Interviewer: What surface does this minibinder cover on its target, a putative pre-16S rRNA nuclease from the Microgenomates group?

The target sequence is: MPVTLAFDIGLAHTGVAISYENKIAEGLTTIHTQNLDLLQQEIIDLVKRYQPDILVFGIPQKGPLPQHVGLLKNKLEATLSLPIILVNEDLSTRLATRAMIDANKGPRYRRLNNHQVAAASILQFYLDNLIE

The starting binder is: MIPPRNVIIFFLDDPDDPGVFIMFKDDQKAHHLLFIPASELGDARTPREIFEKMRPVMEETVERARQ

Folding the sequences together gives this model.
């Protein structure tokens, strides 16, 4: 049963989510760096720790991030022998999830990490599109 | 029935309010968010254990949303 790590790569924050054989996605961690080389090393460290079978990167459609993700993928493919799948996350699902979280008030809901939520949503989108 | 792939678990590591968030899609693709305090998890620890223990709560949440 595959272990999958998914990444919501941003300029300063990268959310990380994981799914195991039961296909339940969970938020894992957030990487805080603007440095591509440090980001690459953090991803390598997560691969060593969790030994995934597949990496999934979400690709934003605008700004400098699509090139950033491409460079990171190329560097990681030179180092890792794992498939790195690029996905365009469904914007309507991302917006609905954000609206649902924002509708809840109180300090606990502010502790829900937006970057991990985005990464878990990317992962769920990937899993849903494997077989329709 | 809500399949595991429609479920996302987030652990809240807060000493003042420990617990888990469960985000899930129901069979009509509506999105739901629950918070379960750690005191209500019993001995469930893994996402699979939490999902199985909390399945009735998730189903009740869907039923209430449809009324």
């Amino acid at each position: 049963m595959p272990v999958t790590l998914a990444f919501d790569i941003g300029l300063a924050h990268t959310g990380v989510a994981i799914s195991y054989e039961n296909k339940i996605a969970e938020g894992l961690t957030t990487i805080h760096t603007q440095n591509l080389d440090l980001l690459q090393q953090e991803i390598i460290d997560l691969v060593k720790r969790y030994q995934p079978d597949i990496l999934v990167f979400g690709i934003p459609q605008k700004g400098p991030l699509p090139q950033h993700v491409g460079l990171l993928k190329n560097k990681l493919e030179a180092t890792l022998s794992l498939p790195i799948i690029l996905v365009n996350e469904d914007l309507s699902t991302r917006l609905a999830t954000r609206a649902m979280i924002d509708a809840n008030k109180g300090p606990r809901y502010r502790r829900l990490n937006n970057h991990q939520v985005a990464a878990a949503s990317i992962l769920q989108f990937y899993l849903d599109n494997l077989i329709e | 029935m809500i399949p595991p792939r429609n479920v996302i678990i987030f652990f809240l590591d807060d000493p003042d309010d420990p617990g888990v968030f469960i985000m899930f899609k129901d069979d009509q693709k509506a999105h739901h968010l629950l918070f379960i305090p750690a005191s209500e998890l019993g001995d469930a620890r893994t996402p699979r254990e939490i999902f199985e223990k909390m399945r009735p709560v998730m189903e009740e949440t869907v039923e209430r949303a449809r009324q």

Designer: It covers an exposed strand and the neighbouring helices. The binder's first strand pairs with the backbone of target Ala25 and Gly27, while its sheet lies against Met100, Leu112 and Ala120, with charged residues around the rim. The structures and outcomes here are all computed predictions, not measurements.

Interviewer: What happens with Phe10 to Trp, on the binder's first strand?

Designer: The mutant is predicted to bind more weakly. Phe10 fits among target Gly27, Leu112, Gln116, Val117 and Ala120. Tryptophan yields no reliable pose, perhaps because its larger ring crowds that space.

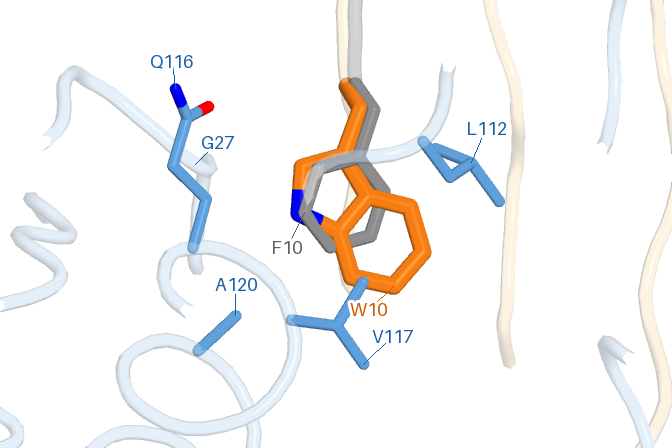
Phe10 (gray) to Trp (orange), with target Gly27, Leu112, Gln116, Val117 and Ala120 in blue. Dashes in these pictures mark polar contacts in a single prediction; a bond that most other predictions lack is treated as absent in the text.

Interviewer: And Ile8 to Val on that strand, with Phe51 to His in the binder's helix?

Designer: Predicted binding is far weaker. Ile8 normally meets target Ala25, Ala120 and Gln124, and Phe51 rests on Ile24. The mutant cannot be placed with confidence. Both swaps reduce hydrophobic surface, so either could be responsible.

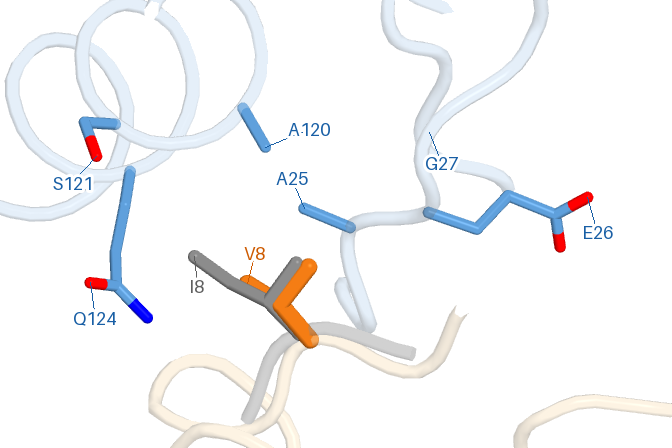
Ile8 to Val, overlaid on the parent's pose, near target Ala25, Ala120 and Gln124.

Interviewer: What about Lys25 to Arg and His31 to Gln, on the second and third strands?

Designer: This mutant is predicted to bind more tightly and becomes the parent sequence, the basis for further swaps. Arg25 keeps the salt bridge to target Asp128 and adds a hydrogen bond to Gln124. Gln31 stays against target Met100 and hydrogen bonds to Thr97. These bonds may help, but neither swap can be credited alone.

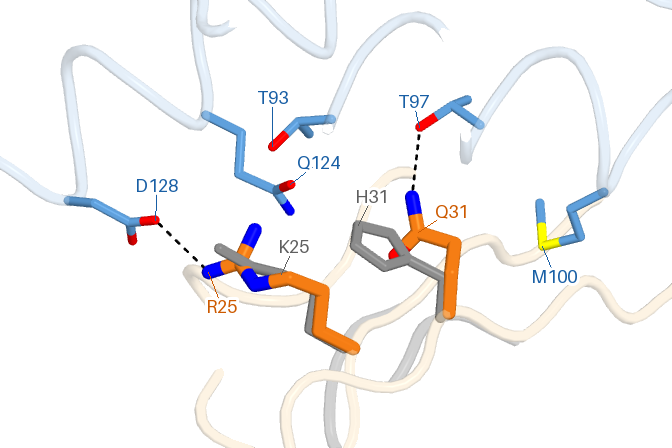
Lys25 to Arg and His31 to Gln, with target Thr97, Met100, Gln124 and Asp128.

Interviewer: How does Leu33 to Arg fare, on the third strand?

Designer: It is expected to bind far more weakly. Leu33 sits in a hydrophobic patch of target Met100, Ile101, Tyr109 and Leu112. Arginine gives no dependable pose, plausibly because burying its charge is costly.

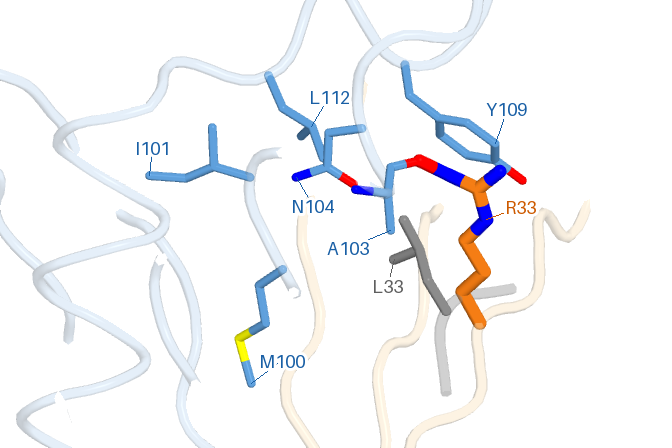
Leu33 to Arg, beside target Met100, Ile101, Tyr109 and Leu112.

Interviewer: And Pro47 to Ala, in the helix?

Designer: Tighter binding is predicted, so Ala47 joins the parent sequence. Proline lies against target Ile24, and alanine picks up contact with Glu26. Removing the rigid ring may let the helix settle against the target's strand.

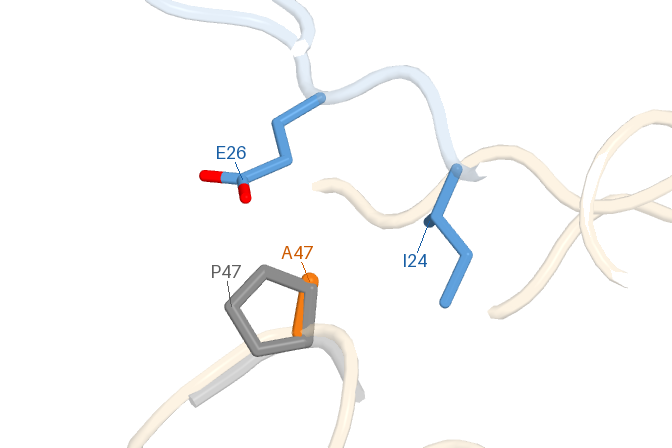
Pro47 to Ala, with target Ile24 and Glu26.

Interviewer: What does Phe10 to Asn do?

Designer: That mutant is predicted to bind much more weakly. Of the ring's target partners, asparagine retains only Leu112. Elsewhere, binder Ile8 trades Ala25 for Ser121, while binder Met23 reaches Val117 and binder Arg48 reaches Glu21. Those shifts apparently cannot make up for a poorly filled pocket.

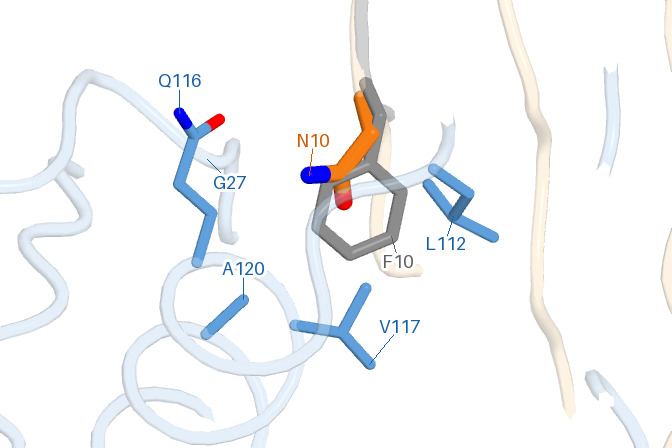
Phe10 to Asn, among target Gly27, Leu112, Gln116, Val117 and Ala120.

Interviewer: Suppose Met23 to Phe, on the second strand, comes with Leu33 to Ala?

Designer: Together they weaken predicted binding. Met23 touches target Thr97 and Met100, whereas Phe23 leaves Thr97 and covers the patch Leu33 occupies in the parent. Ala33 keeps only target Met100 and Tyr109. The ring may be an imperfect substitute for leucine, though the two effects cannot be separated.

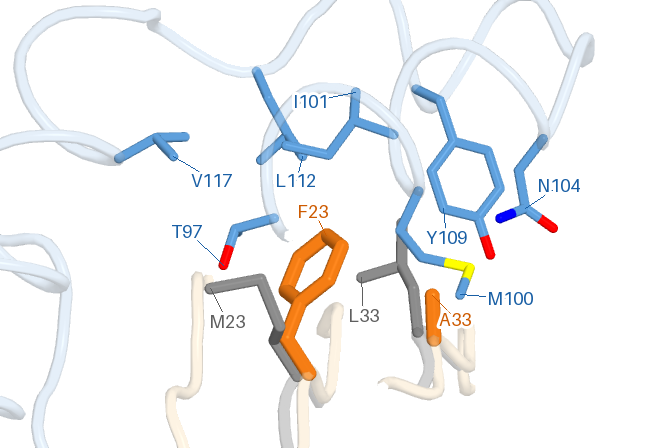
Met23 to Phe and Leu33 to Ala, with target Thr97, Met100, Ile101, Tyr109 and Leu112.

Interviewer: What about His32 to Trp, on the third strand?

Designer: It binds more weakly in the prediction. Either side chain only grazes target Met100, so the contacts don't explain the loss.

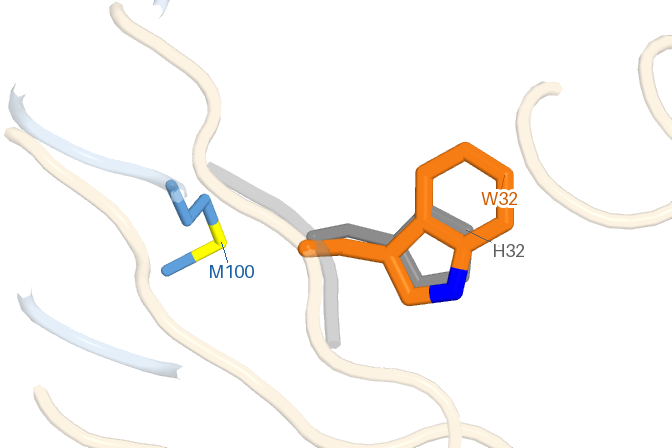
His32 to Trp, near target Met100.

Interviewer: And Asp17 to Asn, in the loop after the first strand?

Designer: Weaker binding is expected. Asparagine still lies against target Arg108 but loses aspartate's salt bridge to it. Their shapes are so similar that the charge probably makes the difference.

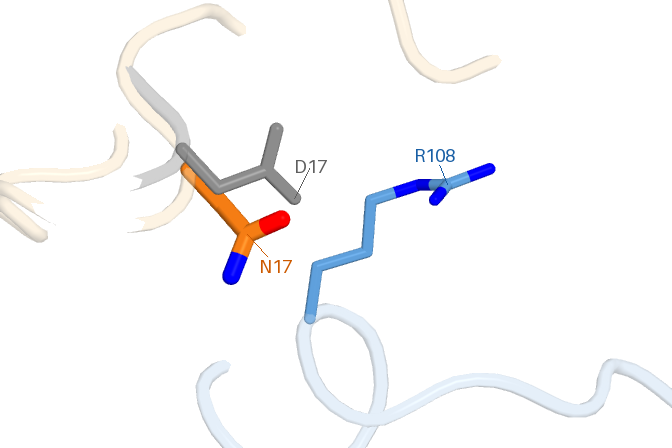
Asp17 to Asn, beside target Arg108.

Interviewer: What comes of Arg48 to Met, in the helix?

Designer: The mutant is predicted to bind more tightly and becomes the parent sequence. Arg48 only brushes target Glu21 and Ile24, while methionine settles against Lys23 and Ile24. A flexible nonpolar chain likely suits the isoleucine and the lysine's hydrocarbon stem.

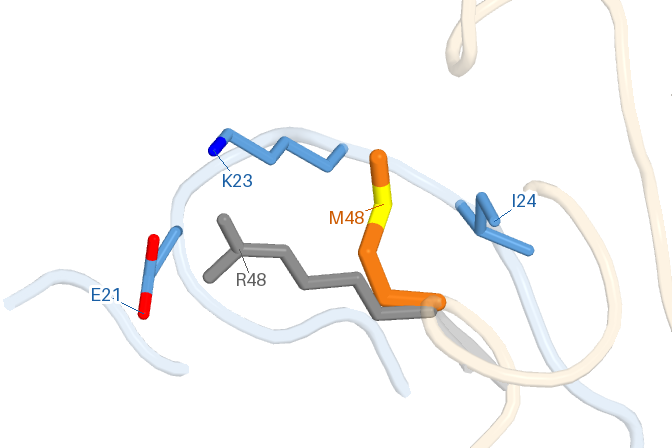
Arg48 to Met, with target Glu21, Lys23 and Ile24.

Interviewer: How does Leu33 to Arg behave in this parent sequence?

Designer: Again, it is predicted to bind far more weakly. Leucine's fit against target Met100, Ile101, Tyr109 and Leu112 gives way to an uncertain pose, suggesting that the helix swaps cannot offset a charge here.

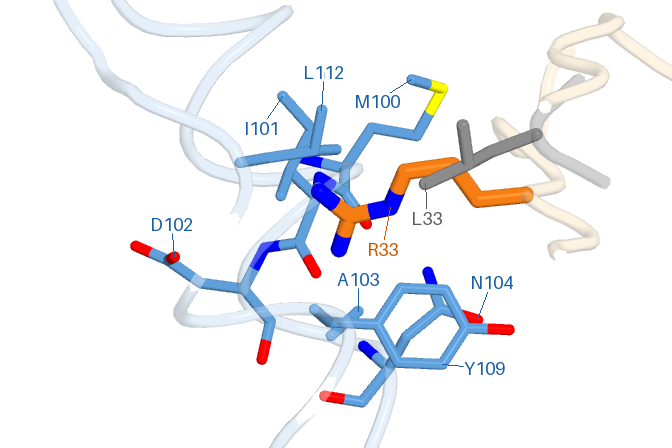
Leu33 to Arg, overlaid on the parent's pose, with target Met100, Ile101, Tyr109 and Leu112.

Interviewer: And Ile8 to Met together with His32 to Phe?

Designer: Modelled binding is much weaker, with no trustworthy pose. Ile8 nestles against target Ala25, Ala120 and Gln124, whereas His32 hardly reaches Met100. Losing the branched, strand-favoring isoleucine may matter, but position 32 is also sensitive to change, so the cause stays open.

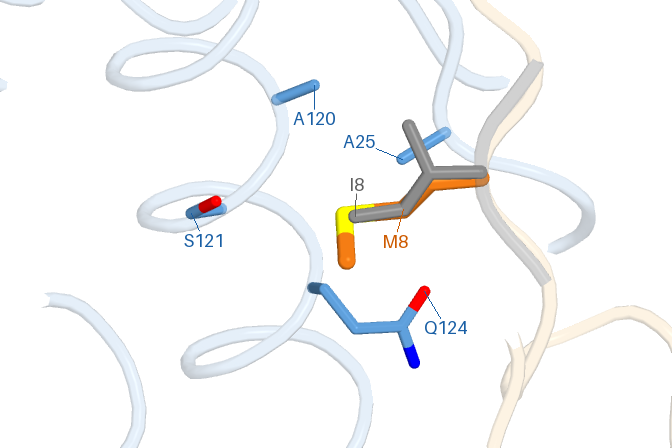
Ile8 to Met, among target Ala25, Ala120, Ser121 and Gln124.

Interviewer: What about Leu12 to Asp, on the first strand?

Designer: Predicted binding is about the same, and the parent sequence keeps leucine. Packing against target Arg111 becomes a salt bridge, and binder Asp17 gains a salt bridge and a backbone hydrogen bond to that arginine. These may merely offset the lost packing and the cost of shedding water.

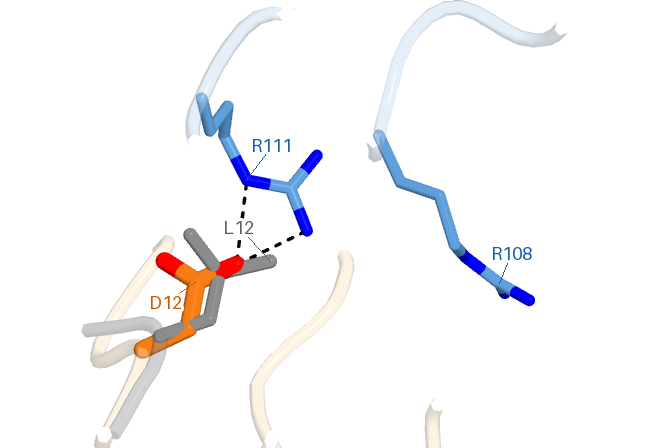
Leu12 to Asp, with target Arg108 and Arg111.

Interviewer: And Met23 to Ile?

Designer: It is expected to bind about as tightly, so methionine stays. Isoleucine keeps target Met100 and exchanges Thr97 for Ile101, while binder Gln31 gains packing and a hydrogen bond with Thr97, both absent in the current parent. It looks like an even trade.

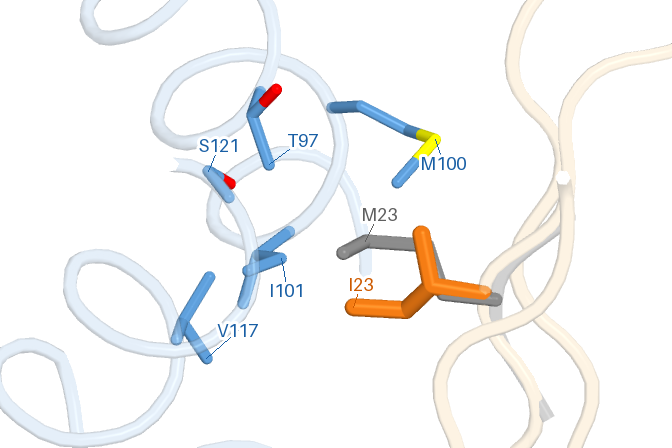
Met23 to Ile, near target Thr97, Met100 and Ile101.

Interviewer: What happens with Leu33 to Lys?

Designer: Far weaker binding is predicted, and no convincing pose emerges. Like arginine, lysine would bring a charge to the hydrophobic patch around target Met100 and Leu112 that leucine covers, probably with a similar penalty.

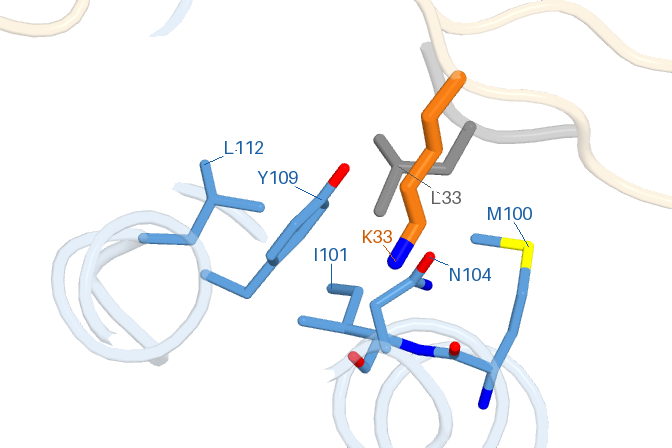
Leu33 to Lys, overlaid on the parent's pose, beside target Met100, Ile101, Tyr109 and Leu112.

Interviewer: And Arg5 to Glu, in the binder's opening loop?

Designer: This mutant is predicted to bind much more weakly. In the parent, Arg5 makes a backbone hydrogen bond to target Gln124, leans on Leu127 and forms a salt bridge with Glu132. The mutant's placement is uncertain, but repulsion from target Glu132 and nearby Asp128 is a reasonable explanation.

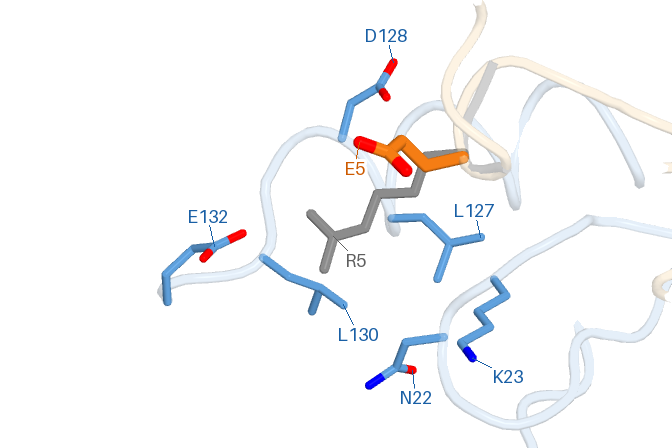
Arg5 to Glu, overlaid on the parent's pose, near target Leu127, Asp128 and Glu132.

Interviewer: Which design comes out best overall?

Designer: The one carrying Lys25 to Arg, His31 to Gln, Pro47 to Ala and Arg48 to Met. It has a confidently modelled interface and is predicted to bind far more tightly than the starting binder.

Its sequence is: MIPPRNVIIFFLDDPDDPGVFIMFRDDQKAQHLLFIPASELGDARTAMEIFEKMRPVMEETVERARQ

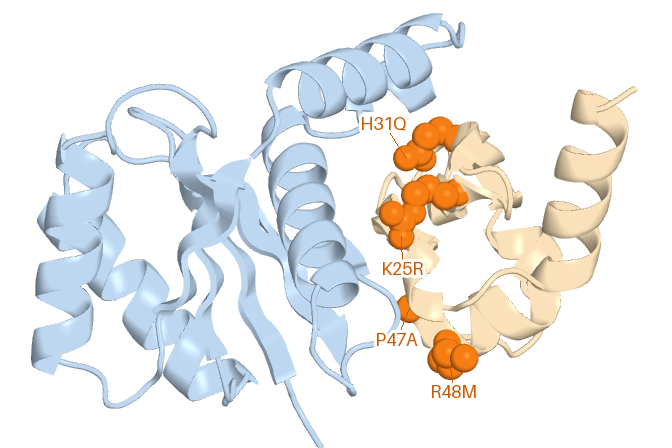
The final complex, with the target pale blue, the binder pale orange and the changed side chains as orange spheres.

Interviewer: So what does this target want from a binder?

Designer: The predictions favor strand pairing through binder Val7 and Ile9, supported by well-fitted hydrophobic side chains: phenylalanine at 10, leucine at 33 and probably isoleucine at 8. Position 23 accepts methionine or isoleucine, and 12 accepts leucine or aspartate. In the helix, they favor alanine at 47 and methionine at 48, against the surface around target Ile24.

At the rim they favor complementary charges, with binder Arg5 facing target Glu132 and binder Asp17 facing target Arg108. Binder Arg25 and Gln31 are supported only as a pair, and their added hydrogen bonds do not persist in the final model, though Arg25's salt bridge to target Asp128 does.

They argue against a positive charge at binder position 33, a negative one at 5, a neutral amide at 17, tryptophan at 32, and either a bulkier ring or a small polar side chain at 10.